The target is YdaF, a putative ribosomal N-acetyltransferase from bacteria.

Target sequence: MNYWQAETIRLRGVEPEDAQHFFRWNQDSERARQLDFVWPPISLSSVEGWAMEQSAQKFKDDAFHWVIETLDGQPVGSISTHDCNLRNGTFSYGVDVAEEHRGNGYAAEAIRLILRYYFEELRYHKVNVGVHSYNEASLRLHERLGFVREGALREAVYTRGRRYDMILFGMTADEFRDNESRLSARPDPR

Starting nanobody, numbered sequentially along the chain: QVQLVESGGGLVQAGGSLRLSCAASERTSGIVAMGWFRQAPGKEREFVAAINLYDGNTDYADSVKGRFTISRDNNKNTISLQMNSLKPEDTAVYYCAAQQLWARGIFLRLKEHWGQGTQVTVSS

Predicted starting complex, target first:
């Protein structure tokens, strides 16, 4: 059984051909604002170079980049890990699903897969996630997945002439295990 | 983190040659371009040469075209700058730079990394 396959999606490695998907997705500046920042345009040539490099995957620092795709092969988004600290056993991730594919639970499935991998296969202890205070969908998603709100970095985000908070969430390996027991016991219509 | 290590600088007579090298400290995901800048005392830092690591395209400042050649070693994230027909006005600290493209979710962002610099001195 494929470890990276869930109920409706699978996670796979980046292929060079994914450059077209990432290039198109990166043109949605309002979505970029919600998840990161509004950045200057990135050329297709740069995205092609990045995808080729990602297809060769590096394993030295435990950080990985996956494409989220539906079971019939449709690429719908991406999830990646970063700030993997082996000494402390902590990591972070970033995830998004393209606008036309949202509302199907894909991000939740992707997050649960990578949490299982880092907690059960790599022996990490805790995940940390920051969410912009105005990204209400992501706030609800992390609460629903059982993340604990740990605080806020006040006025840490600037956009459109205003400052906003970064909301801090965390989950320990024990909390993940408890949450998975609860989520697996609920045969939800989702 | 990307760390860049330059080597190959030194003292050379006008008309001579030097070869600079720059390596990323380890294989690092997402480096899409590398290049060289230089800064002479009392002057602004100026572009010298760059190479795109995936399509191989190069670019050079007009002042070095025909004399300098940038090249890469794909296996090590290493670039070199062959500097021929050196002139006293090429005297400067030469900095290696790299552009890294990395993702958070579906969004890519560009980070620039700089080396410590290596002195090149061209004497008359």
């Amino acid at each position: 059984m494929n470890y990276w396959q869930a109920e409706t999606i699978r996670l796979r490695g980046v292929e060079p051909e994914d450059a077209q998907h990432f290039f198109r997705w990166n043109q949605d500046s309002e979505r970029a604002r919600q998840l990161d920042f509004v950045w200057p345009p990135i050329s297709l040539s740069s995205v092609e170079g990045w995808a080729m490099e990602q297809s060769a995957q590096k394993f030295k620092d435990d950080a990985f980049h996956w494409v989220i795709e539906t079971l019939d092969g449709q690429p719908v988004g991406s999830i990646s890990t970063h700030d993997c600290n082996l000494r402390n056993g902590t990591f972070s991730y970033g995830v998004d699903v393209a606008e036309e594919h949202r509302g199907n639970g894909y991000a939740a499935e992707a997050i649960r897969l990578i949490l299982r991998y880092y907690f059960e296969e790599l022996r990490y202890h805790k995940v940390n996630v920051g969410v912009h205070s105005y990204n209400e969908a992501s706030l609800r998603l992390h609460e629903r997945l059982g993340f604990v709100r740990e605080g806020a970095l006040r006025e840490a985000v600037y956009t459109r002439g205003r400052r906003y908070d970064m909301i801090l969430f965390g989950m320990t390996a024990d909390e993940f295990r408890d949450n998975e027991s609860r989520l697996s016991a609920r045969p939800d219509p989702r | 983190q990307v760390q860049l290590v330059e080597s190959g600088g030194g003292l050379v007579q006008a008309g001579g040659s030097l070869r600079l090298s720059c390596a990323a400290s380890e294989r690092t995901s997402g480096i899409v371009a590398m290049g060289w800048f230089r800064q002479a005392p009392g002057k602004e830092r100026e572009f010298v040469a760059a190479i795109n690591l995936y399509d191989g395209n190069t670019d050079y400042a007009d002042s070095v075209k025909g004399r300098f050649t940038i090249s890469r070693d794909n296996n090590k994230n290493t670039i070199s700058l062959q500097m021929n027909s050196l002139k006293p006005e090429d005297t400067a600290v030469y900095y290696c730079a790299a552009q890294q493209l990395w993702a958070r979710g579906i969004f890519l962002r560009l980070k620039e990394h700089w080396g410590q610099g290596t002195q090149v001195t061209v004497s008359s």

All structures and outcomes here were computed, with each edit judged from a predicted interface and nothing measured.

The first candidate carried T28E in the binder's CDR1 loop and F107D in CDR3. The starting design, serving as parent, could not be placed reliably on the target, so neither old residue had known contacts. Next to the parent, this variant was predicted to bind worse. Its position was also uncertain, leaving the cost of the two acidic side chains unexplained.

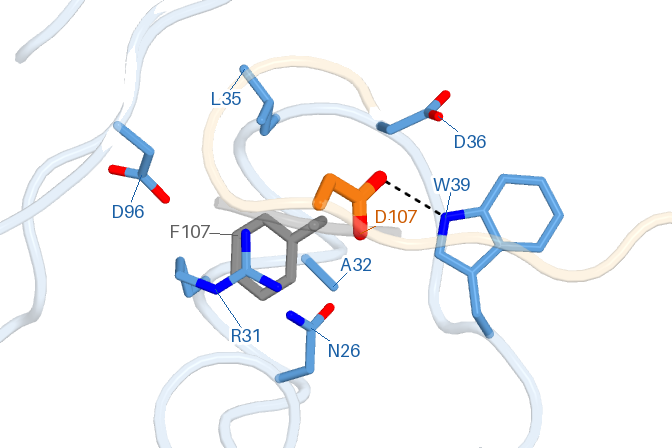
F107D with target R31, A32, L35 and D96; in close-ups the old side chain is gray, the new one orange and target residues blue. Here and below, any dashes link polar atoms that lie close in one sampled model; some don't hold up in repeat predictions, and the text doesn't count them.

R104Q and L108S replaced two CDR3 residues whose partners were unknown. Swapping them in gave a weaker predicted binder, still without a dependable placement. A positive charge and a hydrophobic side chain were removed together, so neither loss could be singled out.

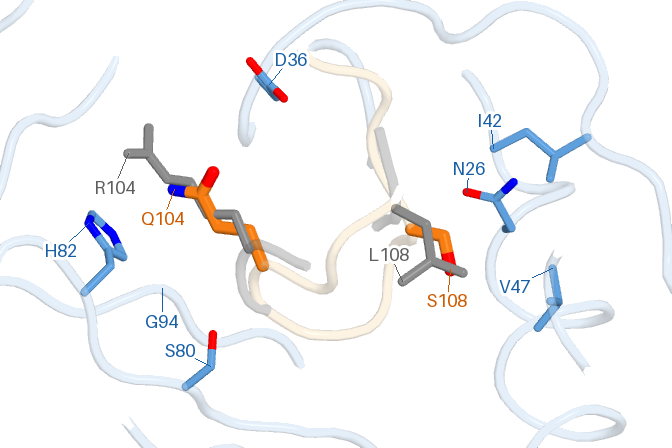
L108S and R104Q with target N26, I42, V47 and H82.

S29G in CDR1 was paired with L101W in CDR3, again at positions with no established contacts. The predicted outcome for binding was essentially no change. Neither the added flexibility nor the larger ring came with a defined interface.

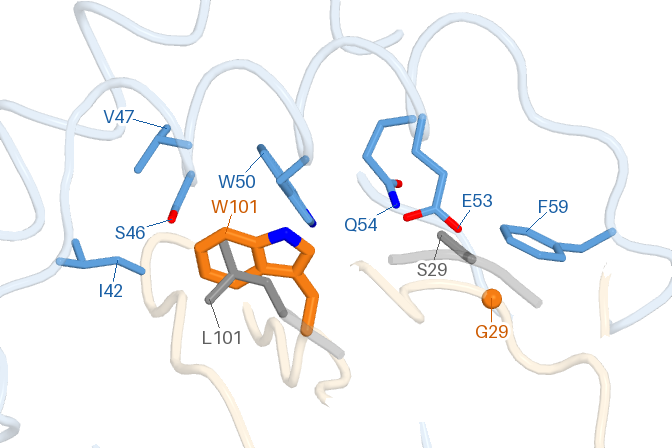
L101W and S29G with target I42, W50, E53 and Q54.

D55E lengthened an acidic CDR2 side chain that had no known partner. The model expected binding to hold. The edit kept the negative charge, and the complex stayed unresolved.

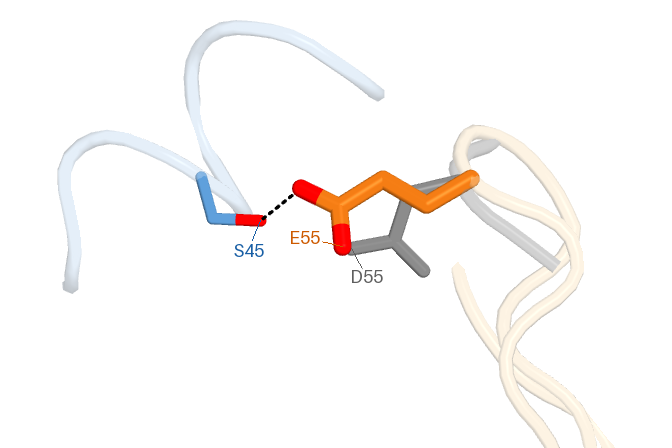
D55E with target S45.

G105W put the largest side chain on a CDR3 glycine whose surroundings were uncertain. With it present, the binder's hold was predicted to loosen. No trustworthy contacts emerged, though tryptophan may have crowded the loop or denied it a bend that glycine allowed.

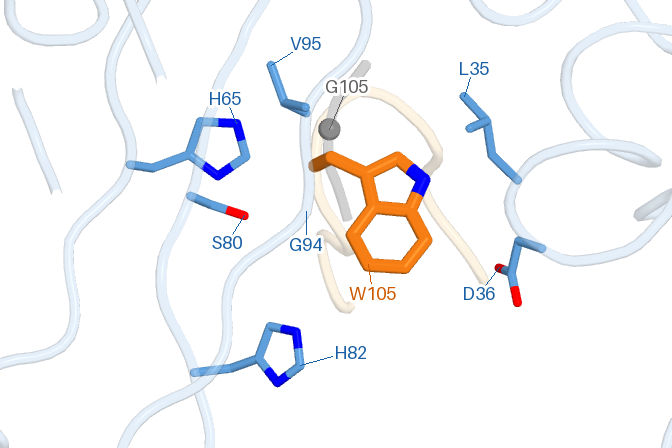
G105W with target H65, S80, H82 and G94.

G30P stiffened CDR1 at another glycine without assigned contacts. This variant was predicted to bind about as well as the parent. It too lacked a settled position, so the result said little about what the site preferred.

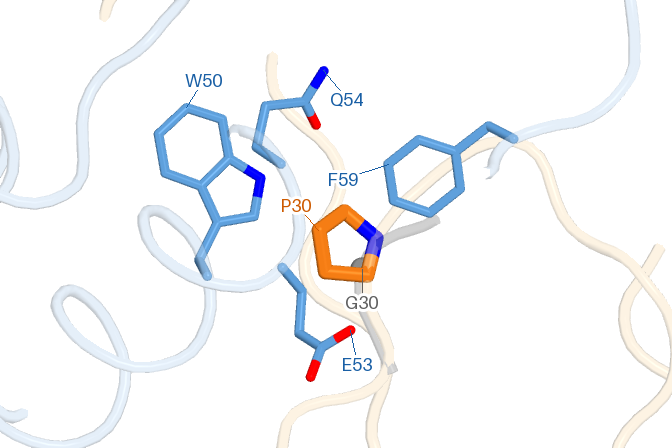
G30P with target W50, E53 and Q54.

R104F and L108P changed two CDR3 residues that still had no identifiable partners. With them swapped in, the binder came out weaker in the prediction, and no reliable complex explained why. The starting design remained the parent.

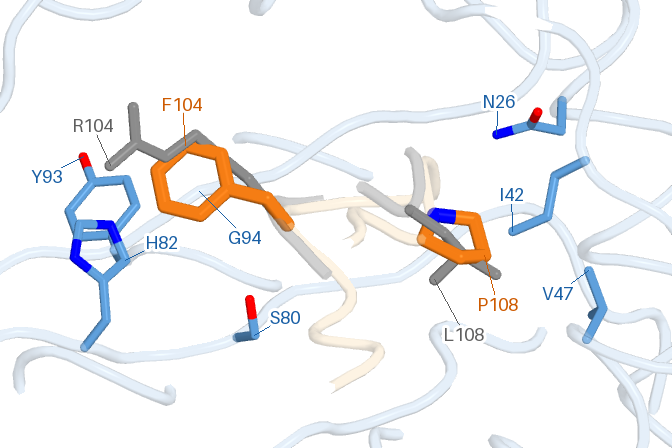
L108P and R104F with target N26, I42, V47 and H82.

The next candidate combined D55L in CDR2 with L110P in CDR3, neither old residue having known contacts. The predicted result was an improvement, and this became the parent. The binder now had a credible position, with L55 against target S45 and E48, and P110 against target W39 and I42. Leucine may have removed repulsion from the acidic E48, while proline may have steadied the loop and offered its ring to a hydrophobic patch. Either edit, or both, could have been responsible.

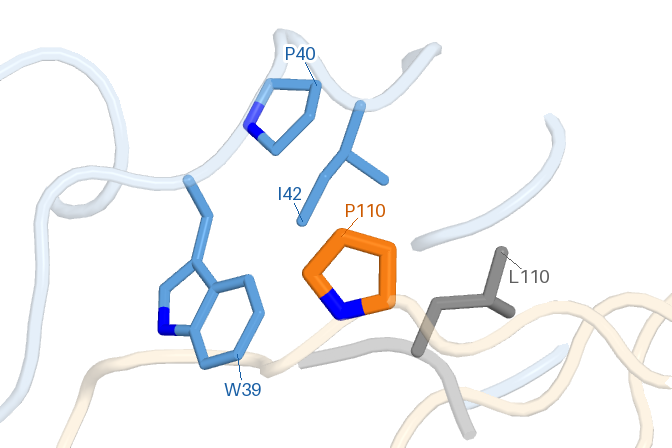
L110P with target W39, P40 and I42.

L101R replaced a CDR3 leucine that rested on target I42, S46 and W50. The model expected binding to fall sharply, and it could no longer place the binder with confidence. The likely cause was a charged group pushed into a mostly nonpolar site with no acid to pair with.

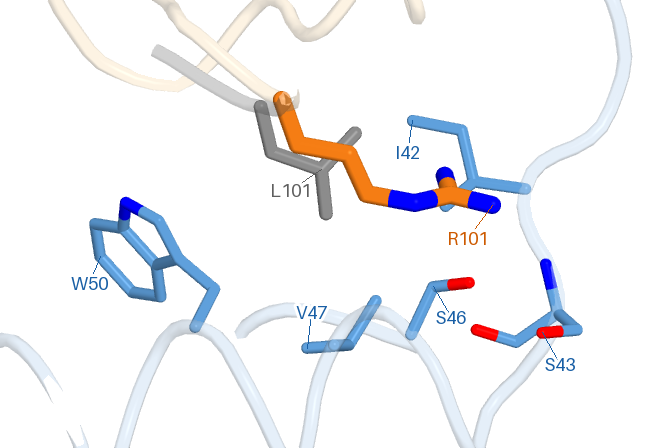
L101R, laid onto the earlier design's pose, with target I42, S46, V47 and W50.

R109G removed a CDR3 arginine that lay against target D36 and W39 and formed a salt bridge with D36. With glycine there, the predicted hold loosened. G109 only grazed W39, and although binder P110 reached target P40, binder G105 lost a backbone hydrogen bond to target S80. Arginine probably suited this spot twice over, pairing its charge with the acid and laying its long chain along the tryptophan.

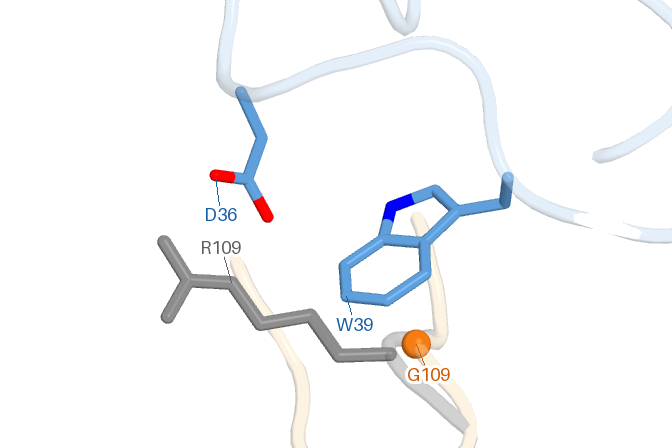
R109G with target D36 and W39.

L55S and F107Y came together. Binder L55 had touched target S45 and E48, while F107 sat among target N26, R31, A32, L35 and D96. The variant was predicted to bind less well than the parent. S55 kept only faint contact with S45, whereas Y107 gained hydrogen bonds to D96 and the R31 backbone. Elsewhere, binder Y54 shifted from target E53 to E48, binder Q99 lost a hydrogen bond to target S46, and P110 left target I42. The lost packing may have outweighed the new bonds, but the two edits were not separated.

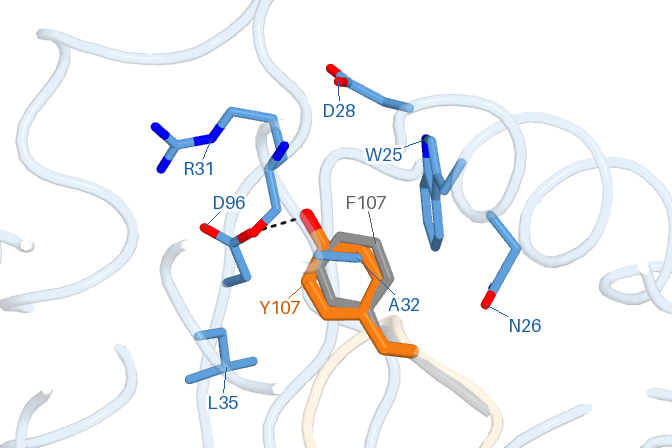
F107Y with target R31, A32, L35 and D96.

G30M and P110A altered a CDR1 glycine whose backbone hydrogen-bonded to target E53, and the proline resting on target W39 and I42. Swapping them in produced a much weaker predicted binder, with no reliable placement. Methionine may have crowded a close backbone approach, or alanine may have given up proline's rigidity and packing.

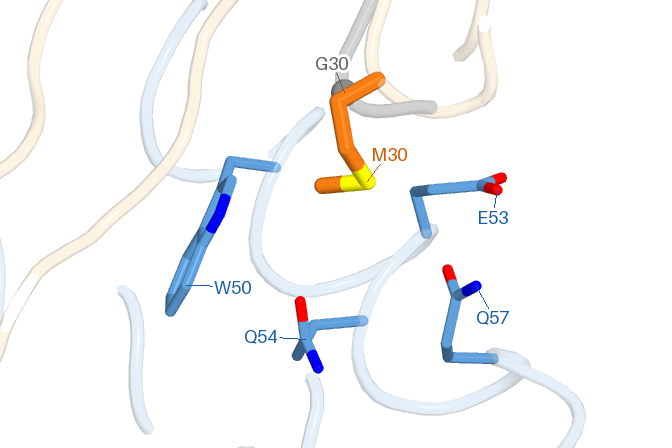
G30M with target W50, E53, Q54 and Q57.

R104S and F107R both fell in CDR3. Binder R104 had hydrogen-bonded to target H82, and F107 had contacted target N26, R31, A32, L35 and D96. Predicted binding improved, and the pair was carried forward. S104 lightly brushed target H65, S80, H82 and G94, while R107 stayed against N26, A32 and L35 and hydrogen-bonded to the target's W25 backbone. Binder L101 and W102 picked up target V47 and H82 respectively, and binder I106 traded target S78 for V97. A small residue at 104 may have let the loop settle, and arginine could combine packing with a polar tip near the acidic D96. The credit belonged to the pair.

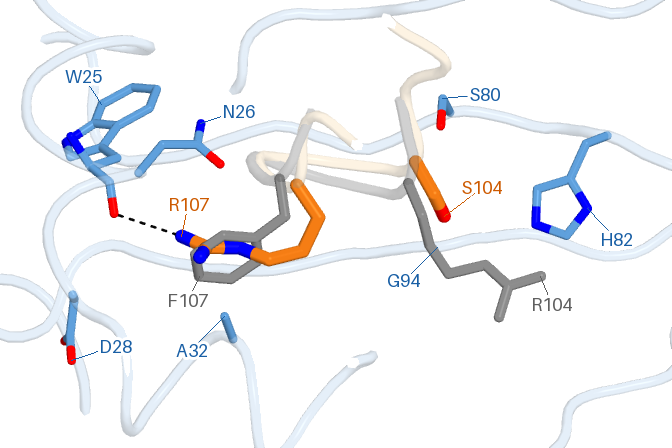
F107R and R104S with target W25, N26, A32, S80 and H82.

S29K replaced a CDR1 serine in light contact with target E53 and Q54. Binding was expected to stay about level, and the parent was kept. K29 formed a salt bridge with target D61, but an exposed ion pair competes with water, which may be why it added little.

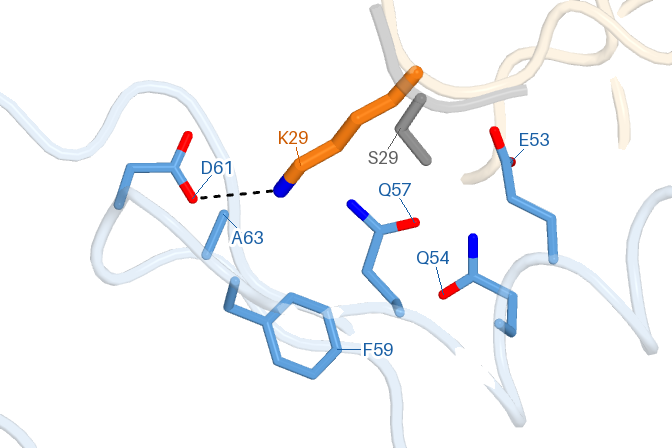
S29K with target E53, Q54 and D61.

N52Q lengthened a CDR2 side chain that hydrogen-bonded to the backbone of target S45. With glutamine present, the hold was predicted to tighten, making this the new parent. Q52 gave up the bond and only skimmed S45, while binder L55 gained contact with target G49. CDR2 may have seated better against that helix, though the contacts did not fully explain the gain.

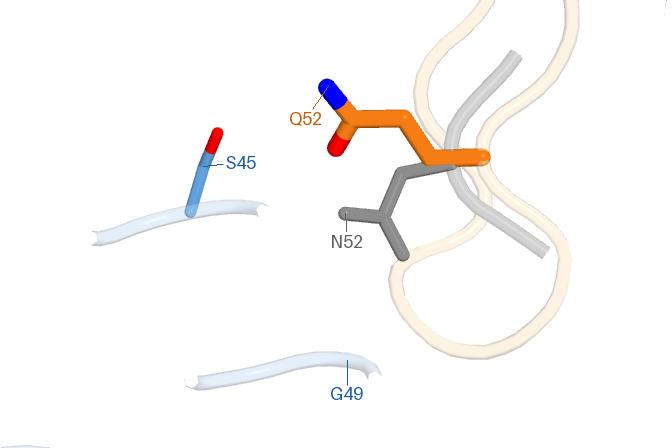
N52Q with target S45 and G49.

L108Y enlarged a CDR3 leucine nestled among target N26, I42, V47 and W50, its backbone hydrogen-bonded to N26. Next to the parent, the variant was predicted to bind far worse. Y108 kept those neighbours and added target F22, but lost the hydrogen bond. Binder L101 moved from target V47 to I42, I106 reached F22, and G105 made a backbone bond with target G94. Meanwhile binder V32 and Y54 lost target G49 and M52 respectively. The ring was probably too bulky for the pocket and displaced the surrounding loops, despite the added contacts.

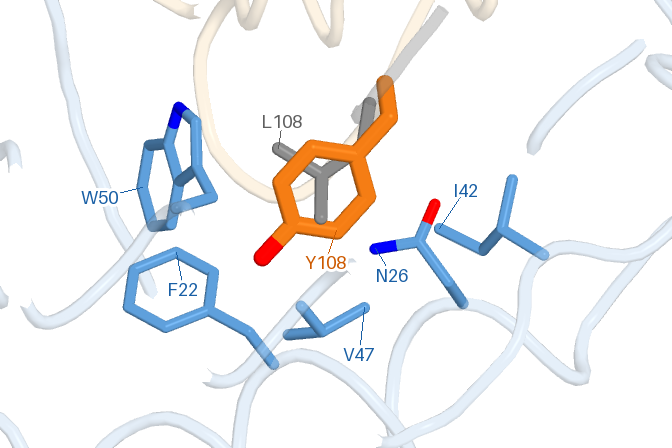
L108Y with target F22, N26, I42, V47 and W50.

V32T and L108N made two hydrophobic positions polar. Binder V32, in CDR1, had lain on target G49 and W50, and L108 had filled the pocket of target N26, I42, V47 and W50. Together the edits gave a much weaker predicted binder that could not be dependably positioned. Burying polar groups around W50 was a plausible cause, though neither edit was tested alone.

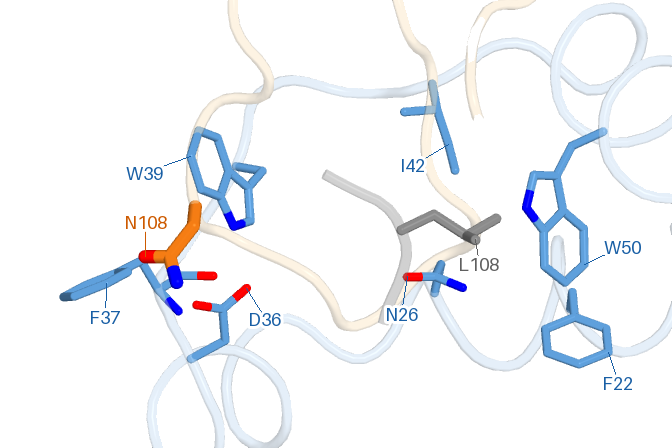
L108N, laid onto the earlier design's pose, with target N26, I42 and W50.

The best design overall carried N52Q, D55L, R104S, F107R and L110P. It was predicted to bind far better than the start, with a confidently modelled interface.

Final sequence: QVQLVESGGGLVQAGGSLRLSCAASERTSGIVAMGWFRQAPGKEREFVAAIQLYLGNTDYADSVKGRFTISRDNNKNTISLQMNSLKPEDTAVYYCAAQQLWASGIRLRPKEHWGQGTQVTVSS

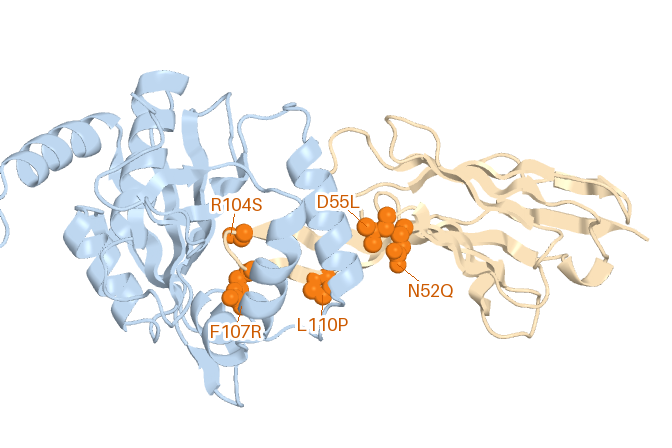
The final complex, with the target pale blue, the binder pale orange and side chains that differ from the start as orange spheres.

On this target, the predictions favored a hydrophobic centre supplied mostly by CDR3. Binder L101, A103 and L108, joined by V32, surrounded target W50, with the leucines also covering V47. Binder I106 lay against target W25 and V97, and P110 against W39 and I42. Two arginines met target acids in the final model, R109 pairing with D36 and R107 with D96. Backbone hydrogen bonds ran from binder G105 to target H65, S78 and S80, from I106 and L108 to target N26, and from G30 to target E53, which argues for keeping those stretches close and uncrowded. CDR2 did best with glutamine at 52 and leucine at 55, beside the target helix bearing S45, E48 and G49. Serine at 104, like the edits at 55, 107 and 110, was supported only as part of a pair.

The clearest things to avoid, by these predictions, were arginine at binder position 101, a bulky ring at 105 or 108, and loss of the arginine at 109. Making 32 and 108 polar together was also heavily disfavored. An extra salt bridge from position 29 brought no clear predicted gain, and new contacts were worth little when they came at the expense of the existing fit.